Substitutions in a minibinder against a Pseudomonas integrating conjugative element protein

The target is an integrating conjugative element protein of the PFL_4709 family, from Pseudomonas.

Target sequence: MLNAPLLARLQAATIICGSLALGNAHAEAWVVTDSAHPLIIPPGVEIRVILLDDQERLENQLSRNLPPSPQQAAIAAQRMVKSPEGVRLMEELAKVQQGLTDVWSAGVEKIPAVVVDRKYVVYGQPDVANALKVIERSRGQQ

Starting binder sequence: MRVSLDDFRRDMEEFLDDFQAEVEAAGLDDGEAEDEDAGPRAFRRSRSRFLRRRLRRLMAAFAQ

Folding the sequences together gives this model.
């Protein structure tokens, strides 16, 4: 009899632990820009940063220190992509191509852009916190 | 649609084989390397064409 309240509290604590992820399910926020259009990103906000010039930056890393001969450059490039550094660069390039595809699929037409849930877009607002406020008002502040 | 790392690596390996064959067929060699950037420039041009074409294929598949 005296232990029944303790068992009920332990069961309730387990249920509570499983419900704390609600905010993450509703807020998929991206910022889309490049090195020429810096943004002010508020601290403590989960935001995916998509830089449109990232592919060029990674491409340049792949071609650093290639020899001047085209034939030797081809051999060196094949060796490079199999190296640990090359494997890492391939992973980053794959992620960058995914990001470019996501930007295109969301209909982003210009930068800088703040995108929420692949649907709400604010252009030309370098203060990301303000852009997010505008989007929240458009969603009816539900 | 996700970008698979395995698919990306396979496409990149195929591109590198094609680039080496292109260099051999065109006769580009140390004789063409009077410009210190000849190799890197040829690689960058061909790689950019490859990556751009790959991105277009991803976008087309995503639209389905």
């Amino acid at each position: 009899m005296l232990n029944a309240p303790l068992l009920a509290r332990l069961q309730a604590a387990t249920i509570i632990c499983g419900s704390l992820a609600l905010g993450n399910a509703h807020a998929e926020a991206w910022v889309v820009t490049d090195s020429a259009h810096p943004l002010i990103i508020p601290p403590g906000v989960e935001i995916r940063v998509i830089l449109l010039d990232d592919q060029e930056r990674l491409e340049n890393q792949l071609s650093r220190n290639l020899p001047p001969s085209p034939q030797q450059a081809a051999i060196a490039a094949q060796r490079m992509v199999k190296s640990p550094e090359g494997v890492r660069l391939m992973e980053e390039l794959a992620k960058v191509q995914q990001g470019l595809t996501d930007v295109w699929s969301a209909g982003v037409e210009k930068i800088p852009a703040v995108v929420v849930d692949r649907k709400y877009v604010v252009y030309g607002q370098p203060d990301v916190a303000n852009a997010l406020k505008v989007i929240e008002r458009s969603r009816g502040q539900q | 649609m996700r970008v698979s790392l395995d698919d990306f690596r396979r496409d990149m390996e195929e591109f590198l084989d094609d680039f080496q064959a292109e260099v051999e067929a065109a006769g580009l060699d140390d004789g063409e390397a009077e410009d210190e950037d000849a190799g890197p420039r040829a690689f960058r041009r061909s790689r950019s064409r490859f990556l751009r074409r790959r991105l277009r294929r991803l976008m087309a598949a995503f639209a389905q």

All structures and binding effects described here come from computation, not from measurement.

The first mutant puts tryptophan in place of the binder's Met59, and computed binding drops sharply from that of its parent, the starting design. Met59, on the second helix, rests against the target's Trp104. The mutant has no reliable predicted placement on the target, so the cause must be inferred: the rigid indole may not fit where a flexible methionine does.

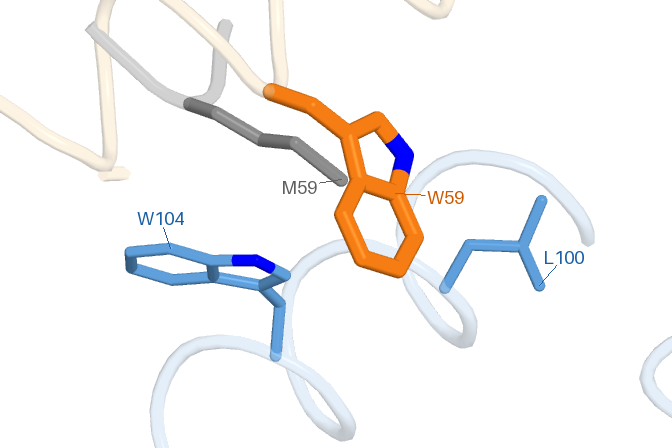
Tryptophan in place of Met59 near the target's Leu100 and Trp104, with the old side chain gray, the new one orange and target residues blue. Here and below, any dashes link polar atoms that lie close in one sampled model; the text counts only contacts that most of the models share.

With lysine in place of Arg47, also on the second helix, computed binding stays about level. Arginine forms a salt bridge with the target's Glu59 and a hydrogen bond to its Ser63. Lysine loses both, but still touches Glu59 and reaches the target's Leu62, while the binder's Asp29 gains hydrogen bonds. These changes may offset each other, and the parent is kept.

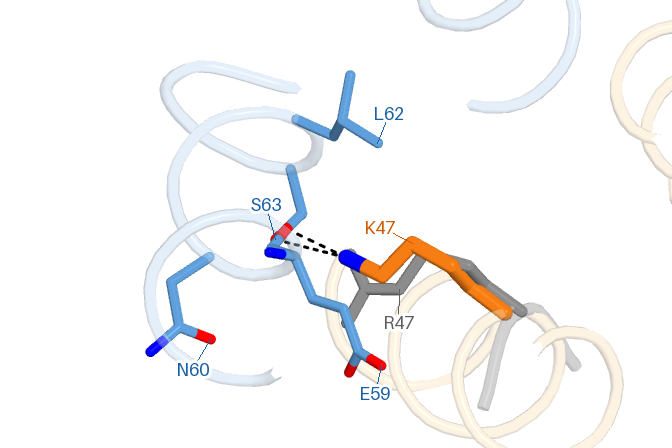
Lysine in place of Arg47, with the target's Glu59, Asn60, Leu62 and Ser63.

Glycine in place of Arg2, together with tryptophan in place of Phe43, gives a mutant predicted to bind far worse. Arg2 only grazes the target, whereas Phe43, on the second helix, sits among the target's Ser63, Leu66 and Ala77. Crowding by the larger ring is plausible, but there is no dependable complex to inspect and neither substitution is tested alone.

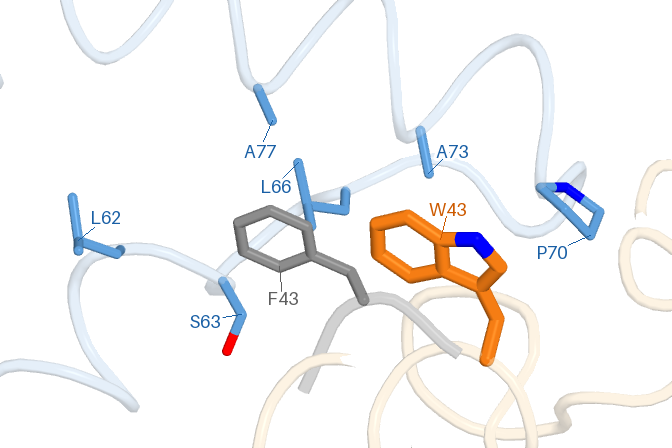
Tryptophan in place of Phe43, overlaid on the parent's pose near the target's Ser63, Leu66 and Ala77.

The next mutant has isoleucine in place of Leu16 and leucine in place of both Ala38 and Phe43. By the model, it is much less likely to bind. In the parent, Leu16 on the first helix meets the target's Gln78 and Val81, and Ala38 on the second meets its Pro70. The mutant's position is uncertain. All the replacements are nonpolar, which suggests that shape matters at one or more of these sites.

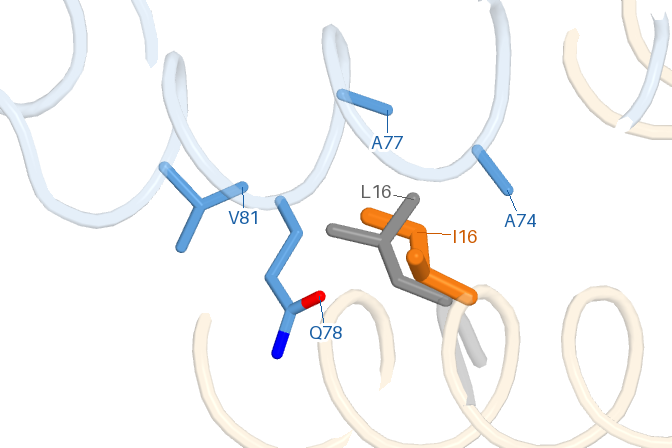
Isoleucine in place of Leu16, with the target's Ala74, Ala77, Gln78 and Val81.

Threonine in place of Met1, with valine in place of both Ala38 and Gly39, sends computed binding far down. Met1 has no lasting contact, but Ala38 touches the target's Pro70, and Gly39 makes a backbone-to-backbone hydrogen bond with its Pro68. No convincing complex emerges. Branched valines might obstruct this close approach to the target's loop or unsettle the start of the binder's second helix.

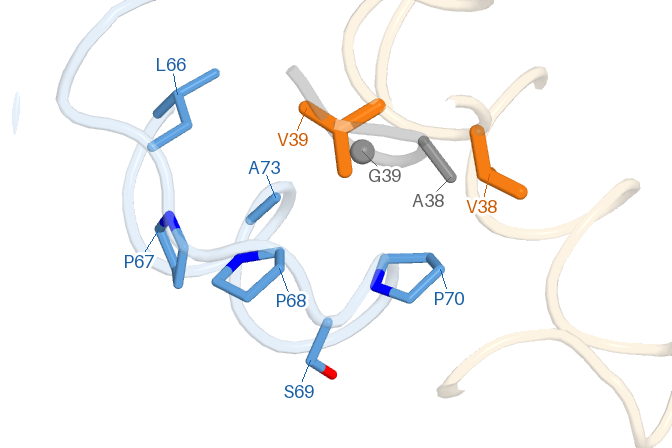
Valine in place of Ala38 and Gly39, beside the target's Leu66 through Pro70.

A mutant with serine in place of Met1, Val23 and Leu55 is predicted to bind much worse. Val23, on the first helix, normally lies against the target's Pro70 and Gln71, and Leu55, on the second, against its Leu100. Small, polar serine would probably cover these surfaces poorly, though the model cannot place the mutant firmly and the individual effects are unknown.

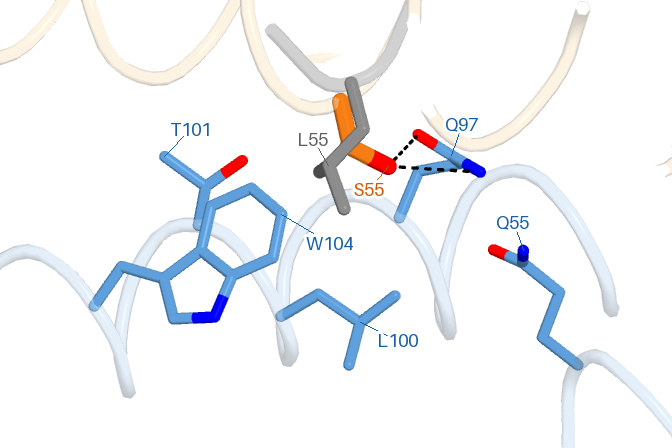
Serine in place of Leu55, near the target's Gln97, Leu100 and Trp104.

With tyrosine in place of Phe8 and threonine in place of Arg47, computed binding goes up, and this mutant becomes the parent. Tyr8, on the first helix, keeps phenylalanine's contacts with the target's Met90, Leu93 and Ala94. Thr47 makes no persistent contact, and the binder's Ser48 loses its hydrogen bond to the target's Glu59. However, the binder's Arg44 gains a salt bridge to the target's Glu56 and a hydrogen bond to its Asn60. Removing one arginine may let its neighbor settle better, but neither substitution can be credited alone.

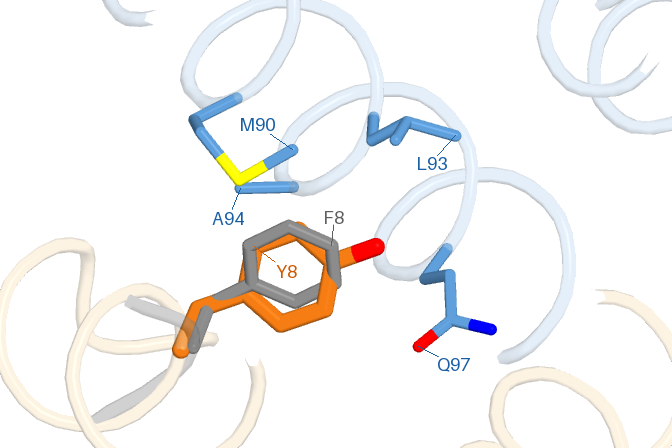
Tyrosine in place of Phe8, with the target's Met90, Leu93, Ala94 and Gln97.

Glutamate in place of Asp17, on the first helix, leaves predicted binding essentially unchanged. Aspartate hydrogen-bonds to the target's Gln78, which the longer glutamate only brushes. That bond appears dispensable, and the parent stays.

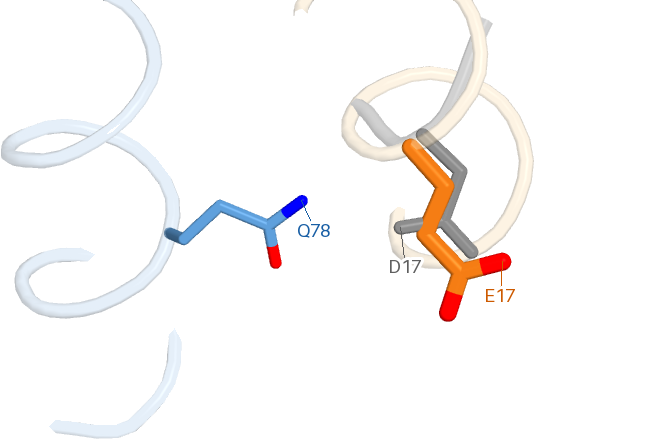
Glutamate in place of Asp17, beside the target's Gln78.

The mutant with leucine in place of Thr47 is predicted to bind better. Where threonine had no stable partner, leucine nestles against the target's Glu59 and Leu62. Elsewhere, the binder's Arg9 gains a salt bridge to the target's Glu91. Leucine favors helices and can cover both another leucine and the carbon stem of a glutamate, which probably explains its advantage. Leu47 is carried forward.

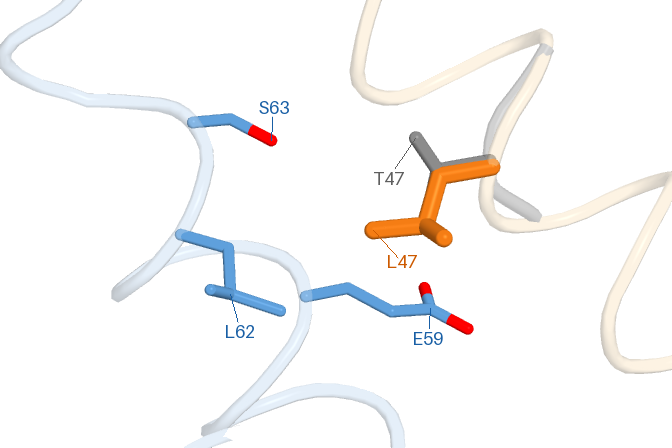
Leucine in place of Thr47, with the target's Glu59, Leu62 and Ser63.

Threonine in place of Arg2 and glutamine in place of Leu58 make little difference to computed binding. Position 2 remains at the fringe of the interface. On the second helix, Gln58 adds a hydrogen bond to the target's Thr101, while the binder's Arg54 loses its bond to the target's Gln97. The exchange seems roughly even and is not adopted.

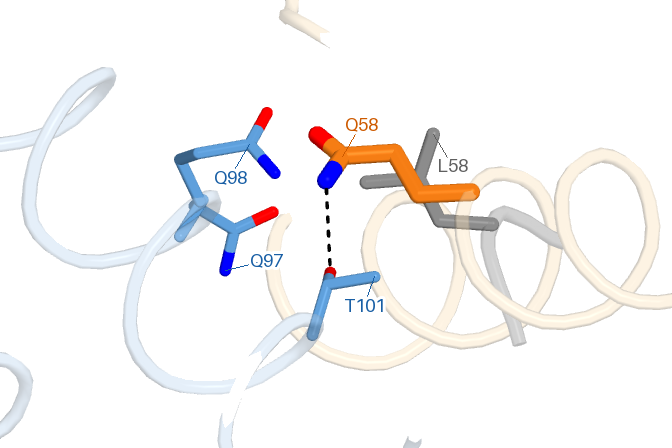
Glutamine in place of Leu58, with the target's Gln97, Gln98 and Thr101.

Another mutant combines asparagine in place of Asp30 with valine in place of both Leu51 and Phe62. The model finds it about as likely to bind as the parent, which is retained. Loop residue 30 has little contact in either form. On the second helix, Val51 still meets the target's Gln55 and Glu59, though no longer its Leu93, and Val62 still meets its Thr101 and Trp104. Smaller nonpolar side chains apparently suffice.

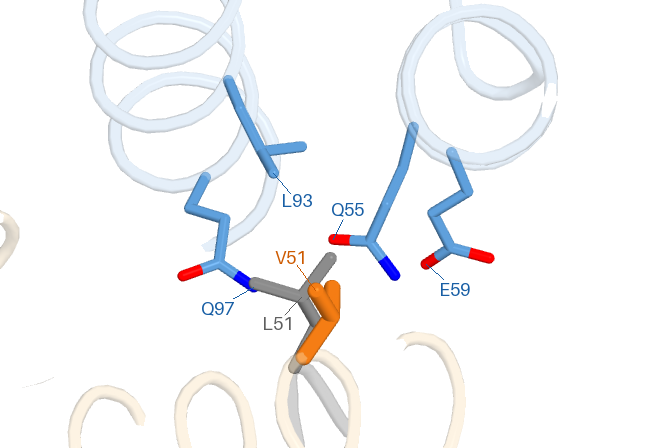
Valine in place of Leu51, with the target's Gln55, Glu59, Leu93 and Gln97.

With alanine in place of Asp17 and valine in place of Arg54, computed binding holds steady. Their respective hydrogen bonds to the target's Gln78 and Gln97 disappear, as does the salt bridge from the binder's Arg9. In possible compensation, the binder's Tyr8 now bonds to Gln97 and its Leu16 leans on Gln78. Neither substitution is kept.

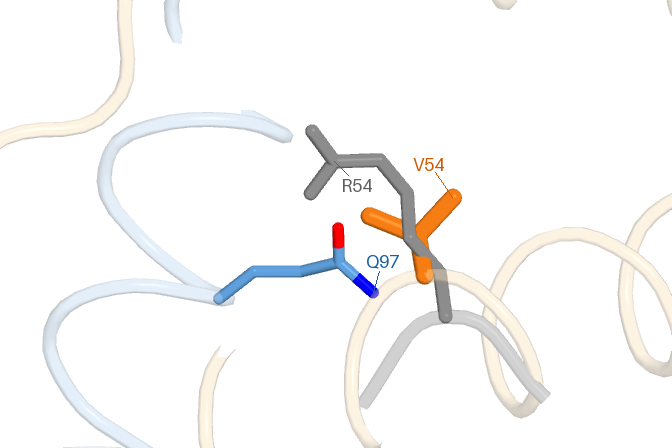
Valine in place of Arg54, beside the target's Gln97.

Leucine in place of Met59, paired with alanine in place of Phe62, is predicted to bind about as well as the parent, which stays. Leu59 touches the target's Thr101 and Trp104, while Ala62 largely withdraws from that patch. The ring at position 62 thus looks unnecessary here, and position 59 accepts an aliphatic side chain near methionine's size, in contrast to tryptophan.

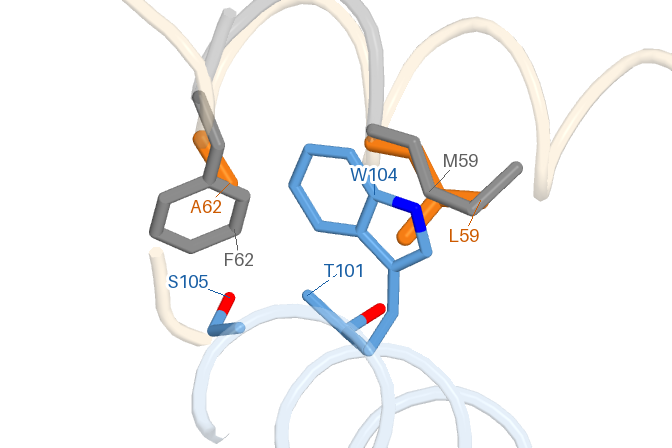
Leucine in place of Met59 and alanine in place of Phe62, with the target's Thr101, Trp104 and Ser105.

Asparagine in place of Leu47 makes binding far less likely, by the model. Leucine's contacts with the target's Glu59 and Leu62 are presumably lost, although no trustworthy complex is predicted. That cannot be the whole explanation, since threonine was tolerated without them. Asparagine's weak helix preference, or an amide left without partners, may add to the cost.

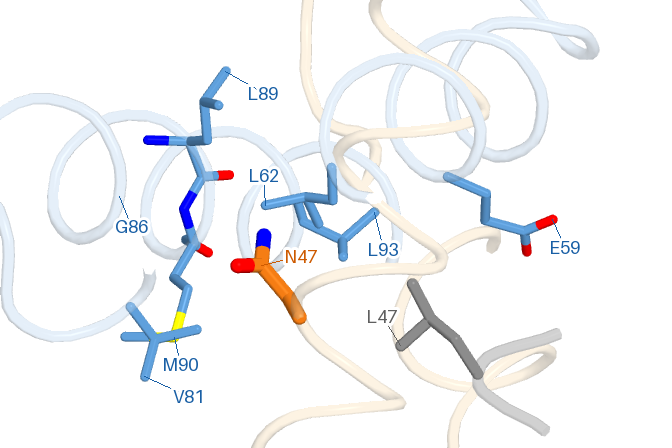
Asparagine in place of Leu47, overlaid on the parent's pose, with target residues including Glu59, Leu62 and Leu93.

Phenylalanine in place of Tyr8, histidine in place of Phe19 and alanine in place of Phe62 together raise computed binding, and all three pass into the new parent. The restored Phe8 touches the same target residues as tyrosine, His19 on the first helix keeps the contact with the target's Ala74, and Ala62 gives up most of its packing. These local contacts do not explain the gain. It may reflect a small resettling, since the binder's Leu16 and Leu58 now lie against the target's Gln78 and Gln97, respectively, and its Ser48 again bonds to the target's Glu59.

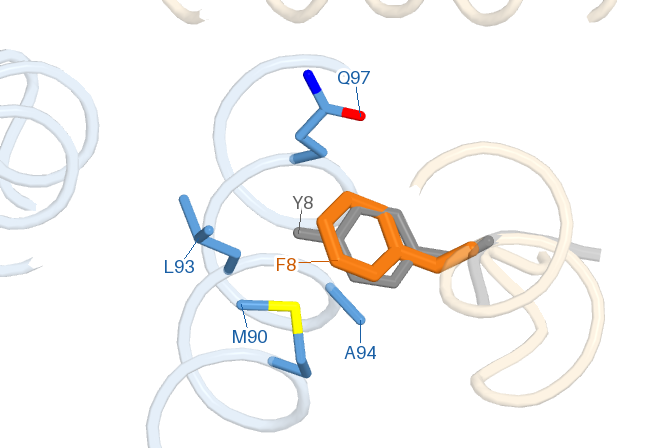
Phenylalanine in place of Tyr8, with the target's Met90, Leu93, Ala94 and Gln97.

With histidine in place of Ser48, on the second helix, predicted binding hardly moves. Histidine preserves the hydrogen bond to the target's Glu59 and also lies against that residue. The extra contact brings no evident benefit, so serine stays.

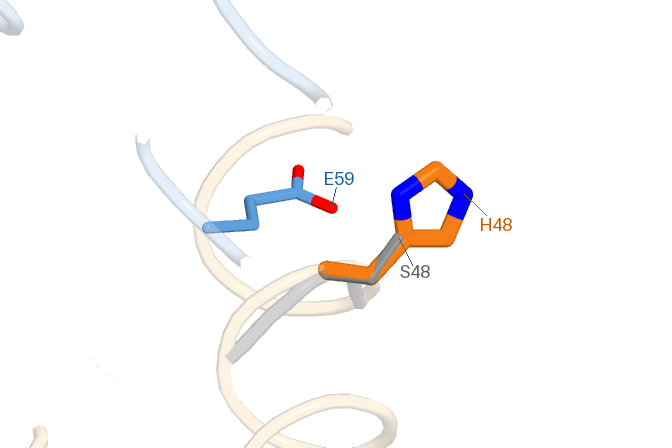
Histidine in place of Ser48, beside the target's Glu59.

A mutant carrying arginine in place of Val3 and valine in place of Asp29, both in loops, is predicted to bind much like the parent. Val3 touches the target's Ala94, Gln97 and Gln98, and Asp29 engages its Ser69 and Gln71. Neither replacement holds a lasting contact, suggesting that these loop interactions contribute little. The parent is unchanged.

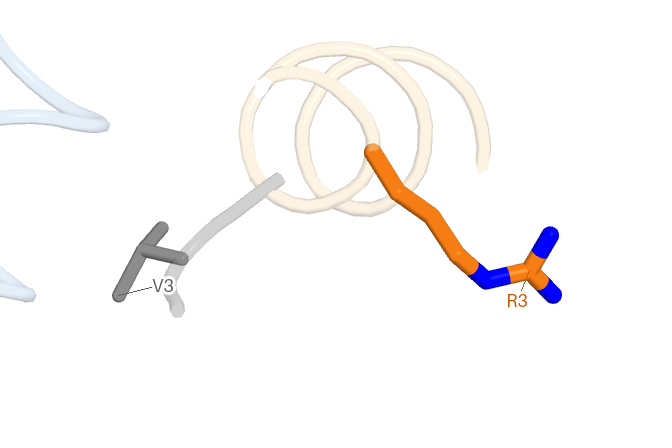
Arginine in place of Val3, with the parent overlaid on the mutant's pose and no target residue near enough to draw.

Glycine in place of Asp29 has no clear effect on computed binding and is not carried forward. The hydrogen bond to the target's Ser69 goes, and contact with its Gln71 becomes faint. This single substitution supports the view that the aspartate is optional.

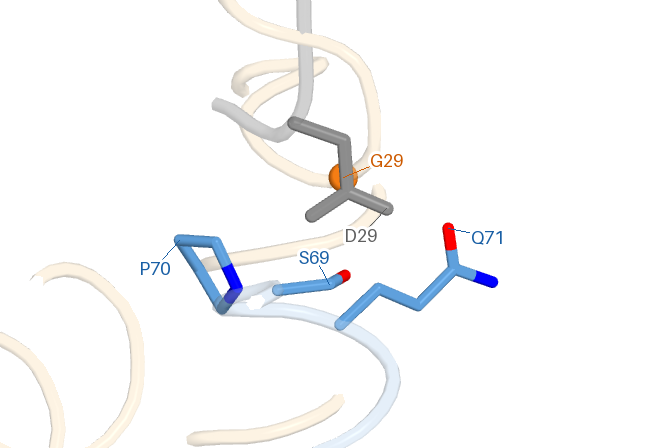
Glycine in place of Asp29, with the target's Ser69, Pro70 and Gln71.

Glycine in place of Phe8 leaves the binder about as likely to bind, by the model. The ring's contacts with the target's Met90, Leu93 and Ala94 vanish, while the binder's Leu5 picks up Met90. That may partly compensate, but the contacts do not fully explain why so drastic a change in a helix is tolerated. Phe8 is retained.

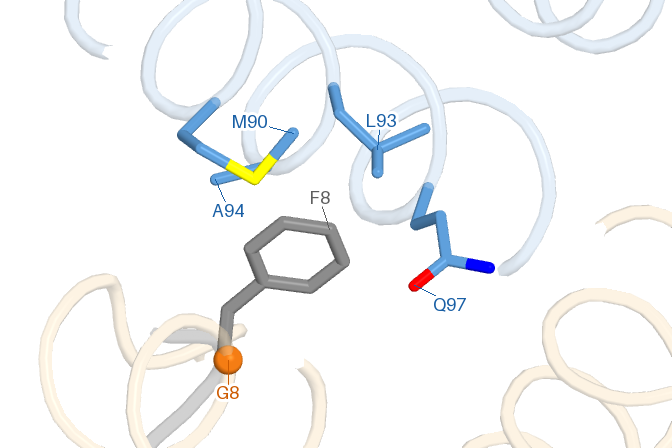
Glycine in place of Phe8, with the target's Met90, Leu93, Ala94 and Gln97.

The best design overall has histidine in place of the starting Phe19, leucine in place of Arg47 and alanine in place of Phe62. It is predicted to bind far better than the start, with a confidently modelled interface.

Final binder sequence: MRVSLDDFRRDMEEFLDDHQAEVEAAGLDDGEAEDEDAGPRAFRRSLSRFLRRRLRRLMAAAAQ

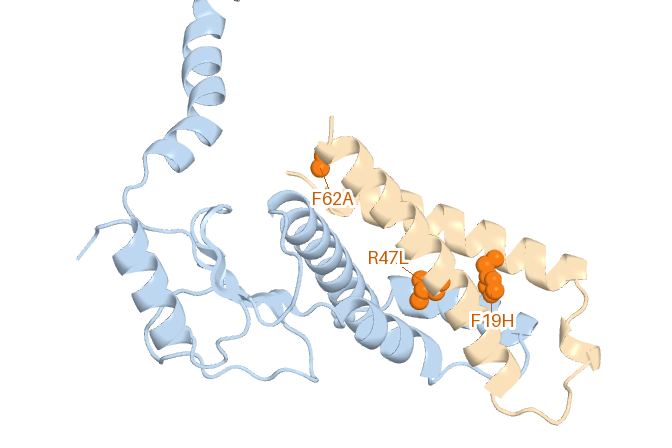
The final complex, with the target pale blue, the binder pale orange and the side chains that differ from the start as orange spheres.

Against this target, the predictions favor moderately sized nonpolar side chains along the binder's second helix. The clearest case is leucine at position 47, facing the target's Glu59 and Leu62, followed by methionine or leucine at 59, facing its Trp104. They also favor keeping the binder's Phe43 and Leu55, the small Ala38 and Gly39 beside the target's loop, and Leu16 and Val23 on the first helix, although that evidence comes only from combined substitutions. His19, Ala62 and the polar contacts of Arg44 accompany better predicted binding without being shown to cause it.

The model is tolerant at binder positions 3, 8, 17, 29, 48, 54 and 62, even where they visibly touch the target. It argues against tryptophan at 59 and asparagine at 47 and, less certainly, against added bulk at 38 and 39, a reshaped side chain at 16 or 43, and serine at 23 or 55.